Tuning a nanobody against a DUF6504 domain-containing protein

How does a binder grip a surface where hydrophobic side chains, exposed backbone and charged groups lie side by side? It must cover the greasy parts while giving the polar ones partners to replace the water they lose. That is the problem posed by the strands and loops of this site on a DUF6504 domain-containing protein from an Armatimonadota bacterium.

The target sequence, possibly one domain of the protein, is: MIDRGIQVILNSRHSPVAFEWQGRMRRVKEVQECWRLAGAWWDGAGERTFFRVLTTHGGIYELCFDHAKSAWTLSRVTD

The starting nanobody is: QVQLVESGGGLVQAGGSLRLSCAASGIPVSDYIMGWYRQAPGKERELVAGILSGNGFPYYADSVKGRFTISRDNAKNTVYLQMNSLKPEDTAVYYCAATRYYYSLKYYWGQGTQVTVSS

This is the structural model for those sequences.
């Protein structure tokens, strides 16, 4: 449902350590899961990489990087 | 075409201060996520501080929080790292980095500047 552009700060291994949401910087405590979905070639959709992250404040967020668009979005909030 | 040039490193005694500068050309620093990373000998490069494009919200690694301050001067197209209360464990080569949060995973890197903190 949520699919808005966000800024993401990455560590040197390109794993998210912080992101901005709703005018606040959210700090990542733990990356719980990382997975990739291939794009559908007939639709022009690109590969996407997802990170399920636990923030220091306790929320769980799914961050998505779309490789074709080179953009980060917030794809899910569970808090 | 994009160039990041760090300066301000040097030798300083523990407890001292240094200010690093990252002068950018080919990109406006206000449109990029700018960051400082450091790498000590035998260790992996680690993120120290970052500053978001536009709004300028800062991020600090736990090891430097309260001692280091990242800032940006858009008119000079320069990013700074004020380092206070320096410790020997802060000794490293410090690198400026830039990435555009909507367009690329590509990072632009500076050449690095050595910071050495003696006890």
């Amino acid at each position: 449902m949520i699919d808005r552009g966000i800024q993401v700060i990455l560590n040197s291994r390109h794993s998210p350590v912080a992101f901005e949401w709703q005018g606040r910087m959210r700090r990542v405590k733990e990356v719980q899961e990382c997975w990739r979905l291939a794009g559908a070639w007939w639709d022009g959709a690109g590969e996407r990489t997802f990170f399920r992250v636990l923030t220091t404040h306790g929320g769980i967020y799914e961050l998505c990087f779309d490789h074709a668009k080179s953009a980060w979005t917030l794809s899910r909030v569970t808090d | 075409q994009v160039q990041l040039v760090e300066s301000g490193g040097g030798l300083v005694q523990a407890g001292g201060s240094l200010r690093l500068s990252c002068a950018a050309s080919g990109i406006p620093v206000s449109d990029y996520i700018m960051g400082w990373y450091r790498q000590a000998p035998g260790k992996e490069r680690e993120l120290v501080a970052g500053i978001l494009s536009g709004n300028g919200f800062p991020y600090y690694a736990d090891s430097v929080k309260g001692r280091f301050t990242i800032s940006r001067d858009n008119a000079k197209n320069t990013v700074y790292l004020q380092m206070n209360s320096l410790k020997p464990e802060d000794t490293a080569v410090y690198y400026c980095a830039a990435t555009r949060y909507y367009y690329s995973l590509k990072y632009y890197w500076g050449q690095g500047t050595q910071v050495t903190v003696s006890s």

All structures and binding changes here are computational predictions, not observations. Numbering is sequential along each chain and follows no antibody scheme. Target residues are always marked as such, and all others belong to the binder. Each variant is built on and compared with the reference, meaning the best design so far.

What happens with p.Ile33Ser in CDR1 and p.Tyr107Leu in CDR3? Predicted binding is far weaker. In the starting design, Ile33 rests against target Gln7 and Tyr107 against target Leu10. Both replacements shrink the side chain and may loosen this packing, but the variant has no reliable pose to inspect.

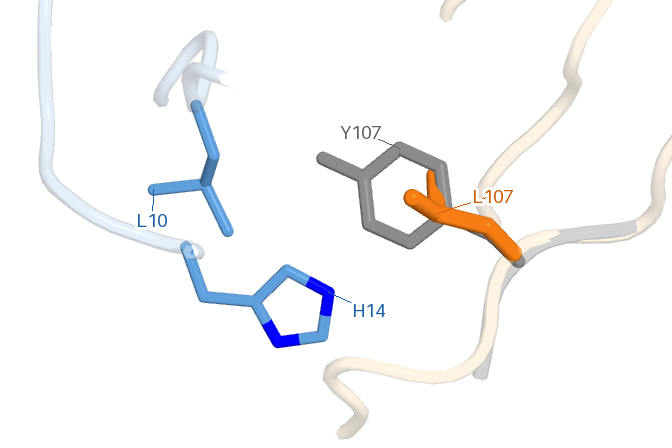
The p.Tyr107Leu replacement is overlaid on the reference pose, with the old side chain gray, the new one orange and target Leu10 and His14 blue. These views use one predicted model apiece and draw its polar contacts as dashes; only those that persist from model to model count as bonds in the text.

How does p.Phe57Asn in CDR2 fare with p.Thr99Tyr in CDR3? Predicted affinity rises, and both enter the reference. Phe57 lies against target Glu20, Gly23 and Arg24, a polar patch that seems better suited to an amide: Asn57 hydrogen-bonds to target Glu20 and the target Gly23 backbone while touching target Met25. Thr99 has no steady partner, whereas the longer Tyr99 packs against target Leu10 and hydrogen-bonds to its backbone.

Elsewhere, Tyr37 and Tyr107 gain contact with target Asn11, and Leu105 with target His14, while Ile33 loosens from target Gln7 and Tyr103 loses its backbone bond to target Ser70. The new hydrogen bonds plausibly outweigh these losses, though neither replacement can be credited alone.

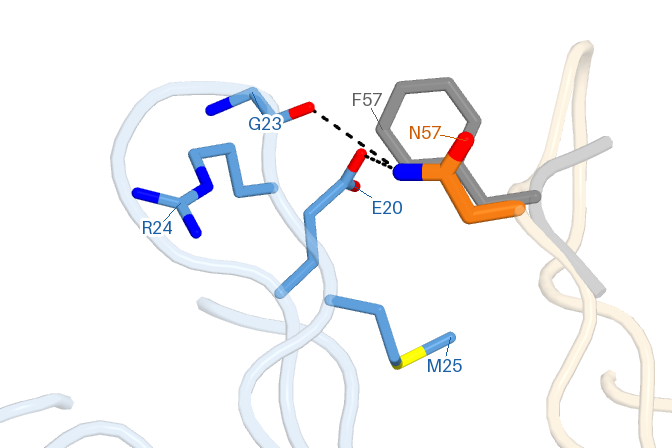
The p.Phe57Asn replacement is shown with target Glu20, Gly23, Arg24 and Met25.

What follows from p.Tyr59Arg in CDR2 and p.Tyr103His in CDR3? The variant underperforms badly in silico and has no dependable pose. Tyr103 only grazes target Ser70, but Tyr59 covers target Ile9, Val17, Ala18 and Arg27. Position 59 is the likelier cause, since arginine would bring positive charge to a hydrophobic patch beside another arginine.

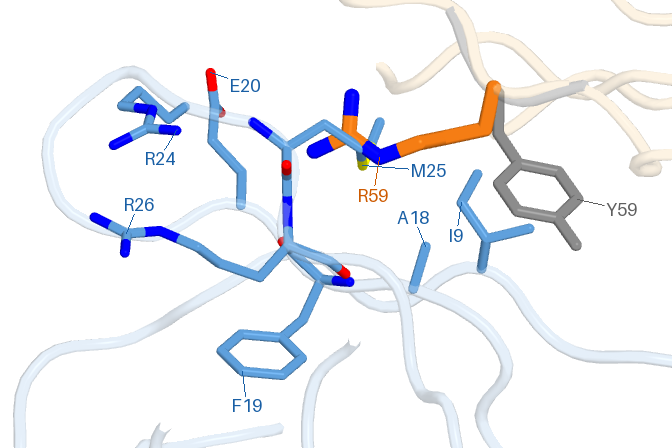
Overlaid on the reference pose, p.Tyr59Arg appears among target residues including Ile9, Ala18, Glu20 and Met25.

What about p.Tyr59Asp with p.Tyr99Phe? Predicted affinity falls sharply, leaving the binder's placement uncertain. Aspartate could in principle pair with target Arg27, but it cannot cover target Ile9, Val17 and Ala18 as a ring does. Phe99 lacks the hydroxyl with which tyrosine can bond to the target Leu10 backbone, so either loss may matter.

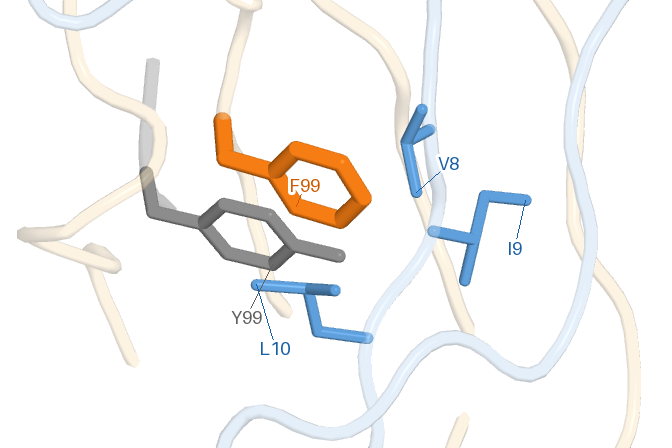
The p.Tyr99Phe replacement is shown beside target Val8, Ile9 and Leu10.

How do p.Ser53Trp in CDR2 and p.Tyr99His compare with the reference? The modelled interaction gets much weaker. Ser53 hydrogen-bonds to target Gln7 through both backbone and side chain, and tryptophan may crowd that spot. Histidine may be too short to reproduce the bond from Tyr99 to target Leu10. Without a trustworthy pose, both ideas remain conjecture.

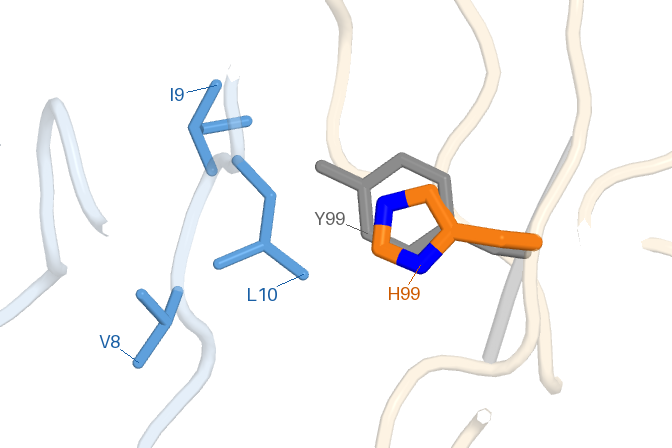
Target Val8, Ile9 and Leu10 accompany p.Tyr99His, overlaid on the reference pose.

What do p.Leu52Val and p.Asn57Pro do within CDR2? Predicted binding is weaker. Leu52 spans target Gln7, Ile9, Glu20 and Met25, while the shorter valine reaches only the first two. Pro57 touches target Arg24 and Met25 but cannot donate the hydrogen bonds that asparagine makes. A new contact between framework Leu47 and target Ile9 apparently falls short of compensating.

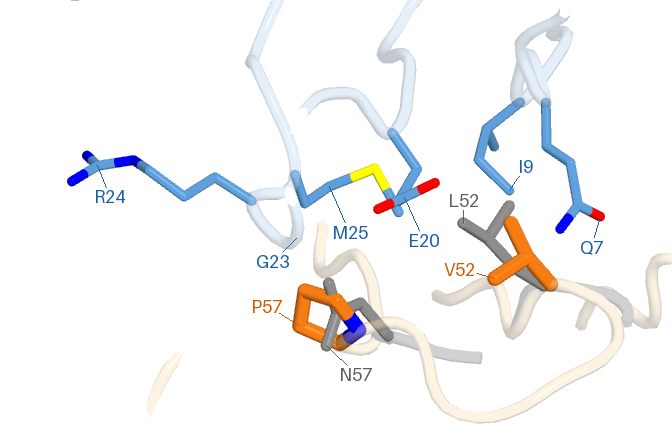
The replacements p.Leu52Val and p.Asn57Pro are shown with target Gln7, Ile9, Glu20, Gly23, Arg24 and Met25.

Where does p.Ile33Arg with p.Leu52Gly lead? Predicted affinity falls steeply, and no credible pose emerges. Glycine removes the side chain that bridges target Ile9 and Met25. Arginine adds a long, charged group where Ile33 merely brushes target Gln7, Val8 and Ile9. A cavity, a poorly accommodated charge or both could be responsible.

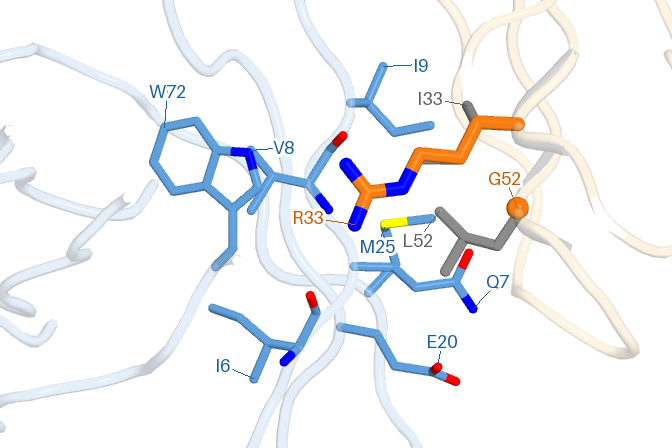
Overlaid on the reference pose, p.Ile33Arg and p.Leu52Gly appear with target residues including Gln7, Val8, Ile9, Glu20 and Met25.

What results from p.Ser53Asp and p.Tyr59Arg? Predicted binding is much weaker, with no reliable arrangement of the complex. Aspartate gives up the serine hydroxyl next to target Gln7, and arginine again takes the aromatic ring off the patch around target Ile9. A second large loss with a different partner edit strengthens the suspicion against Arg59.

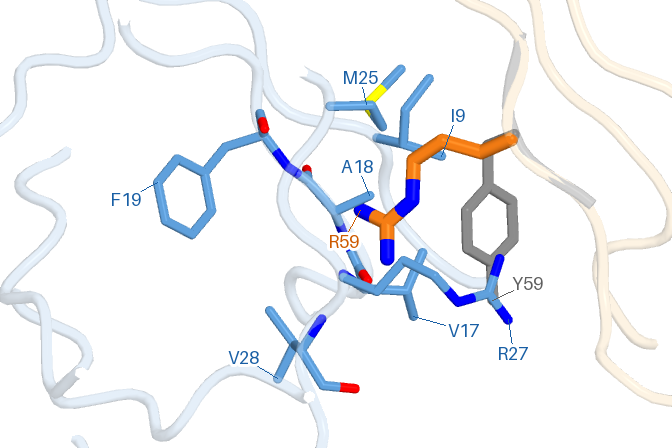
The p.Tyr59Arg replacement is overlaid on the reference pose near target residues including Ile9, Val17, Ala18 and Arg27.

How do the amides of p.Ser53Asn and p.Tyr99Gln perform? This variant underperforms the reference in silico. Asn53 keeps the hydrogen bonding to target Gln7, and Gln99 still touches target Leu10 but bonds to the target Val8 backbone instead. Ile33, Leu47 and Tyr107 even gain contacts, so the contacts do not readily explain the decline.

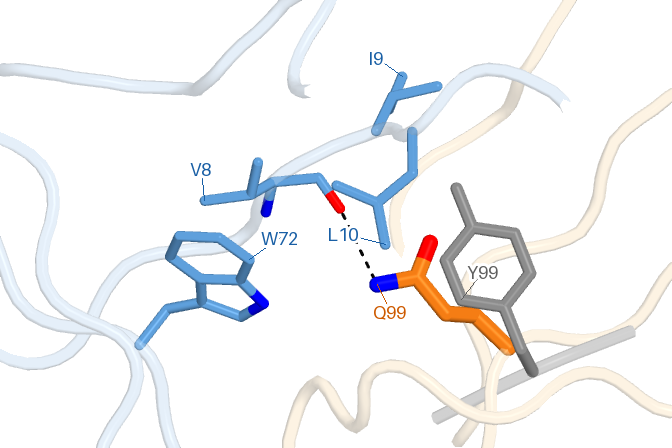
The p.Tyr99Gln replacement is shown with target Val8, Ile9, Leu10 and Trp72.

What is the effect of p.Asn57Tyr with p.Tyr102Ile in CDR3? The modelled interaction gets weaker. Tyr57 lies against target Glu20, Gly23 and Arg24 and keeps the bond to the glycine backbone, but not the one to the glutamate. Ile102 only skims target Lys69 and Ser70, where Tyr102 has no steady contact, and Leu105 leaves target His14. The result fits a preference for hydrogen bonding to target Glu20, without isolating it.

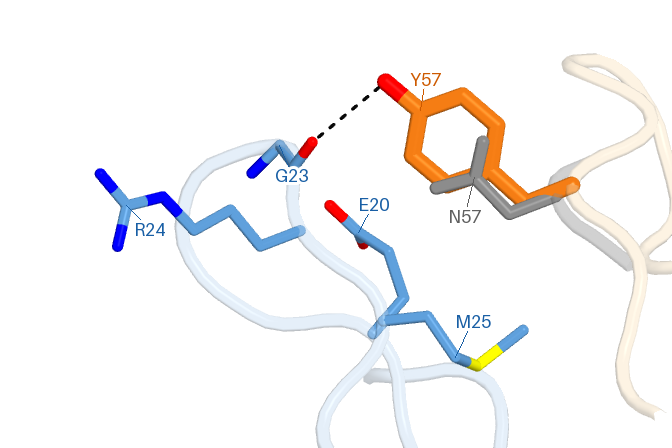
Target Glu20, Gly23, Arg24 and Met25 are drawn around p.Asn57Tyr.

What comes of p.Ser53Pro and p.Tyr107Phe? The variant outperforms the reference in silico and takes its place, carrying both replacements forward. Pro53 surrenders the hydrogen bonds to target Gln7. Phe107 loses the tyrosine's bond to the target Asn11 backbone, but keeps target His14 and adds packing against target Leu10, a natural partner for a nonpolar ring.

Although Leu105 leaves target His14, Tyr101 now touches target Leu10 and hydrogen-bonds to target Trp72, and Tyr102 pairs backbone to backbone with target Ser70. A better-seated CDR3 may thus repay the lost bonds, and proline may stiffen CDR2, but their shares cannot be separated.

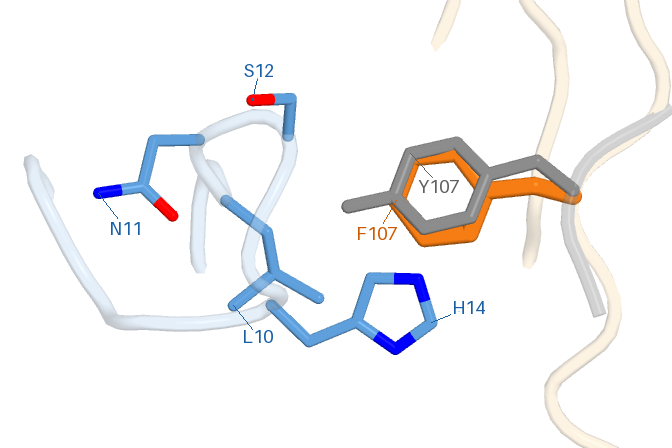
The p.Tyr107Phe replacement is shown with target Leu10, Asn11, Ser12 and His14.

How does the design respond to p.Pro58Thr in CDR2 and p.Ser104Gly in CDR3? Predicted affinity falls. Either residue at 58 hardly reaches target Met25. Gly104 turns a glancing contact with target Ser70 into a backbone hydrogen bond, and Asn57 and Leu105 gain contacts. However, Tyr102 loses its own bond to that serine, and Tyr101 lifts off target Val8 and Ser70. The trade seems unfavorable, and both replacements may also add costly flexibility.

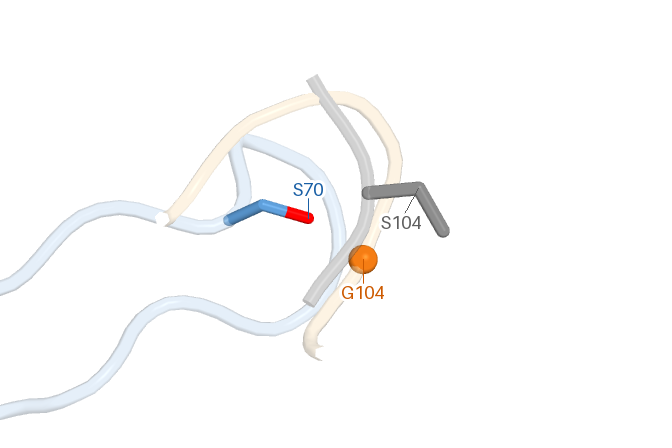
The p.Ser104Gly replacement is shown beside target Ser70.

What do p.Leu105Ile and p.Lys106Arg change in CDR3? Predicted binding is far weaker. Ile105 keeps the contact with target Phe65 and adds target Leu10, while neither residue at 106 engages steadily. The visible losses lie nearby: Tyr101 leaves target Val8 and Leu10, and Tyr102 loses its backbone bond to target Ser70. Even conservative replacements can apparently unseat their neighbors in a loop.

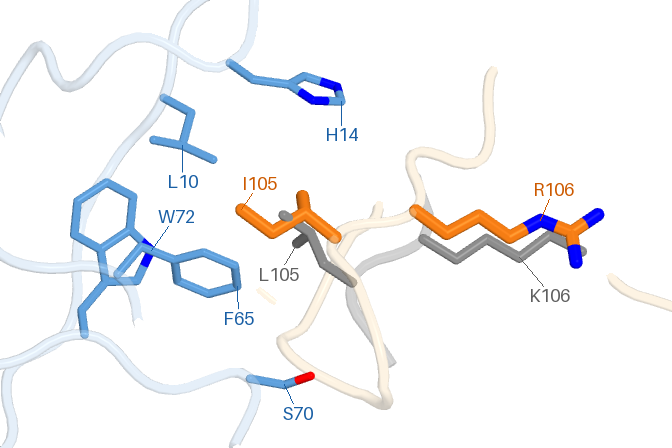
The replacements p.Leu105Ile and p.Lys106Arg appear with target Leu10, His14, Phe65, Ser70 and Trp72.

How does p.Pro58Thr fare alongside p.Tyr102Leu? The modelled interaction gets weaker. Position 58 again stays marginal at target Met25. Tyr102 rests on target Ala71 and bonds to the target Ser70 backbone, whereas Leu102 only brushes the serine. Leucine has the same backbone groups, so the ring may help position them, though Thr58 could also contribute.

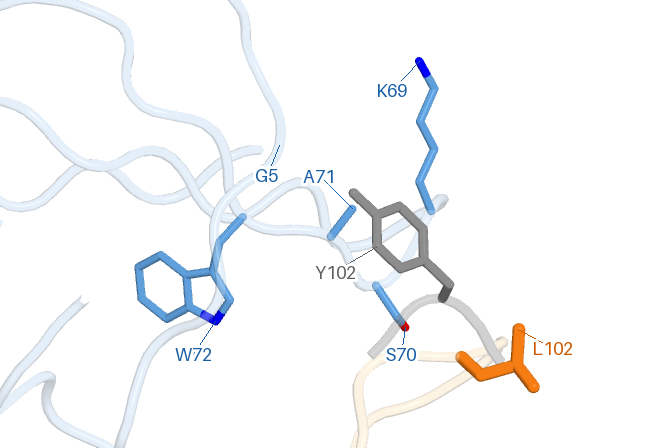
The p.Tyr102Leu replacement is shown with target Gly5, Lys69, Ser70, Ala71 and Trp72.

And if p.Tyr102Leu is paired with p.Tyr59Lys? Predicted affinity falls a long way, and the pose becomes unreliable. Beyond any loss at target Ser70 and Ala71, lysine would put positive charge by target Arg27 and uncover the hydrophobic patch. Since Leu102 retains a pose in the preceding variant, Lys59 probably accounts for the extra damage.

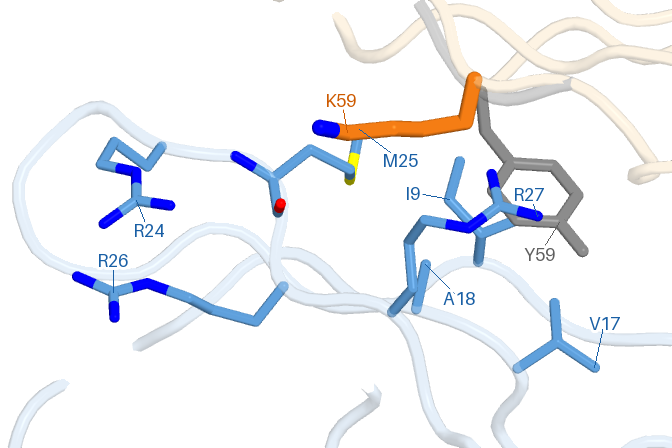
Overlaid on the reference pose, p.Tyr59Lys appears with target residues including Ile9, Val17, Ala18 and Arg27.

What happens with p.Asn57Ser and p.Tyr99Leu? The variant underperforms by a wide margin in silico, with no convincing placement. Serine may be too short to bond to target Glu20 as Asn57 does, and a leucine side chain cannot hydrogen-bond to the target Leu10 backbone. Both polar anchors are plausibly lost together.

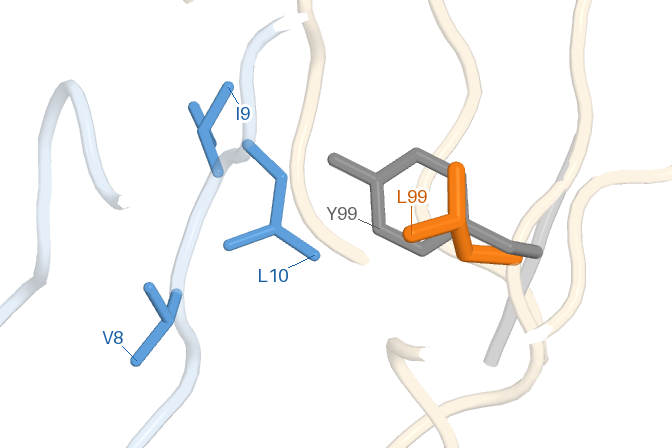
Target Val8, Ile9 and Leu10 are drawn beside p.Tyr99Leu.

How does p.Ile33Thr combine with p.Tyr102Leu? The modelled interaction gets much weaker. Thr33, like isoleucine, only grazes target Gln7, Val8 and Ile9. Leu102 again loses the hold on target Ser70 and Ala71, and now Tyr101 also parts from target Phe65 and Ser70 and loses its bond to target Trp72. Ile33 may therefore support CDR3 despite having little direct contact with the target.

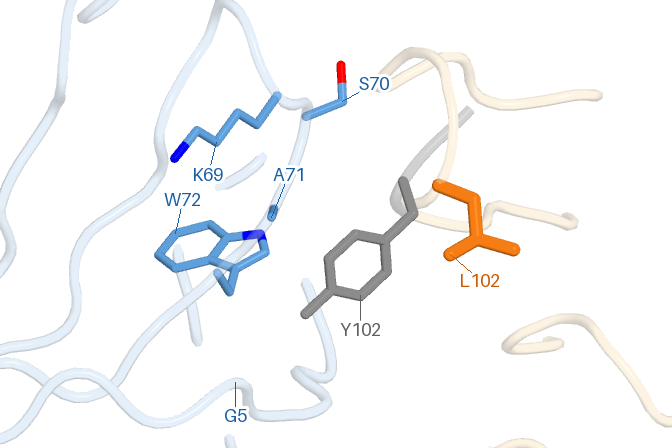
Target Gly5, Lys69, Ser70, Ala71 and Trp72 are drawn around p.Tyr102Leu.

The best design overall carries p.Ser53Pro, p.Phe57Asn, p.Thr99Tyr and p.Tyr107Phe. Its predicted binding is far stronger than that of the starting nanobody, although the modelled interface is only moderately certain.

Its sequence is: QVQLVESGGGLVQAGGSLRLSCAASGIPVSDYIMGWYRQAPGKERELVAGILPGNGNPYYADSVKGRFTISRDNAKNTVYLQMNSLKPEDTAVYYCAAYRYYYSLKFYWGQGTQVTVSS

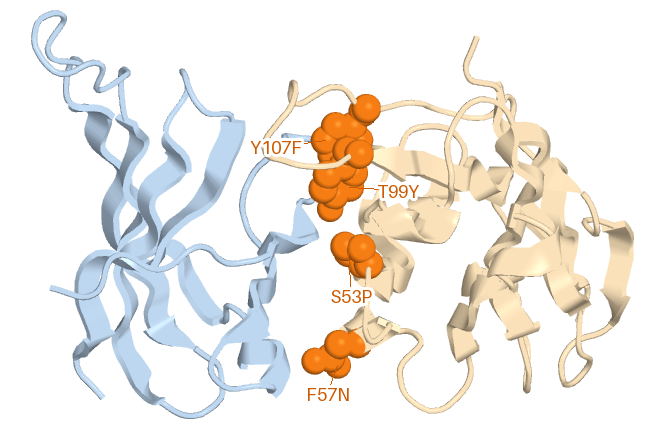
The whole final complex shows the target in pale blue, the binder in pale orange and the side chains that differ from the start as orange spheres.

What, then, does this target want? The predictions favor aromatic side chains along the strand from target Val8 to Leu10. Tyr99 and Tyr101 combine packing with hydrogen bonds to its backbone, and Phe107 covers target Leu10 and His14. Tyr101 also reaches target Phe65 and Trp72, with Tyr102 holding target Ser70 and Leu105 resting on target Phe65. In CDR2, they favor tyrosine at 59 over the patch around target Ile9, the reach of leucine at 52, and a small amide at 57, which joins Asn55 in bonding to target Glu20. Proline is accommodated at 53.

The framework, never varied, also contributes in the model. Tyr37 and Arg45 hydrogen-bond to target Leu10 and Ser12 respectively, while Glu44 and Asp62 form salt bridges with target Arg13 and Arg27.

Because the replacements all come in pairs, advice on single positions is inference. Within that limit, the predictions argue against charge at 59, smaller side chains at 52, replacing Ile33, Asn57 or Tyr99, and any CDR3 change that gains a local contact by pulling Tyr101 and Tyr102 off the target.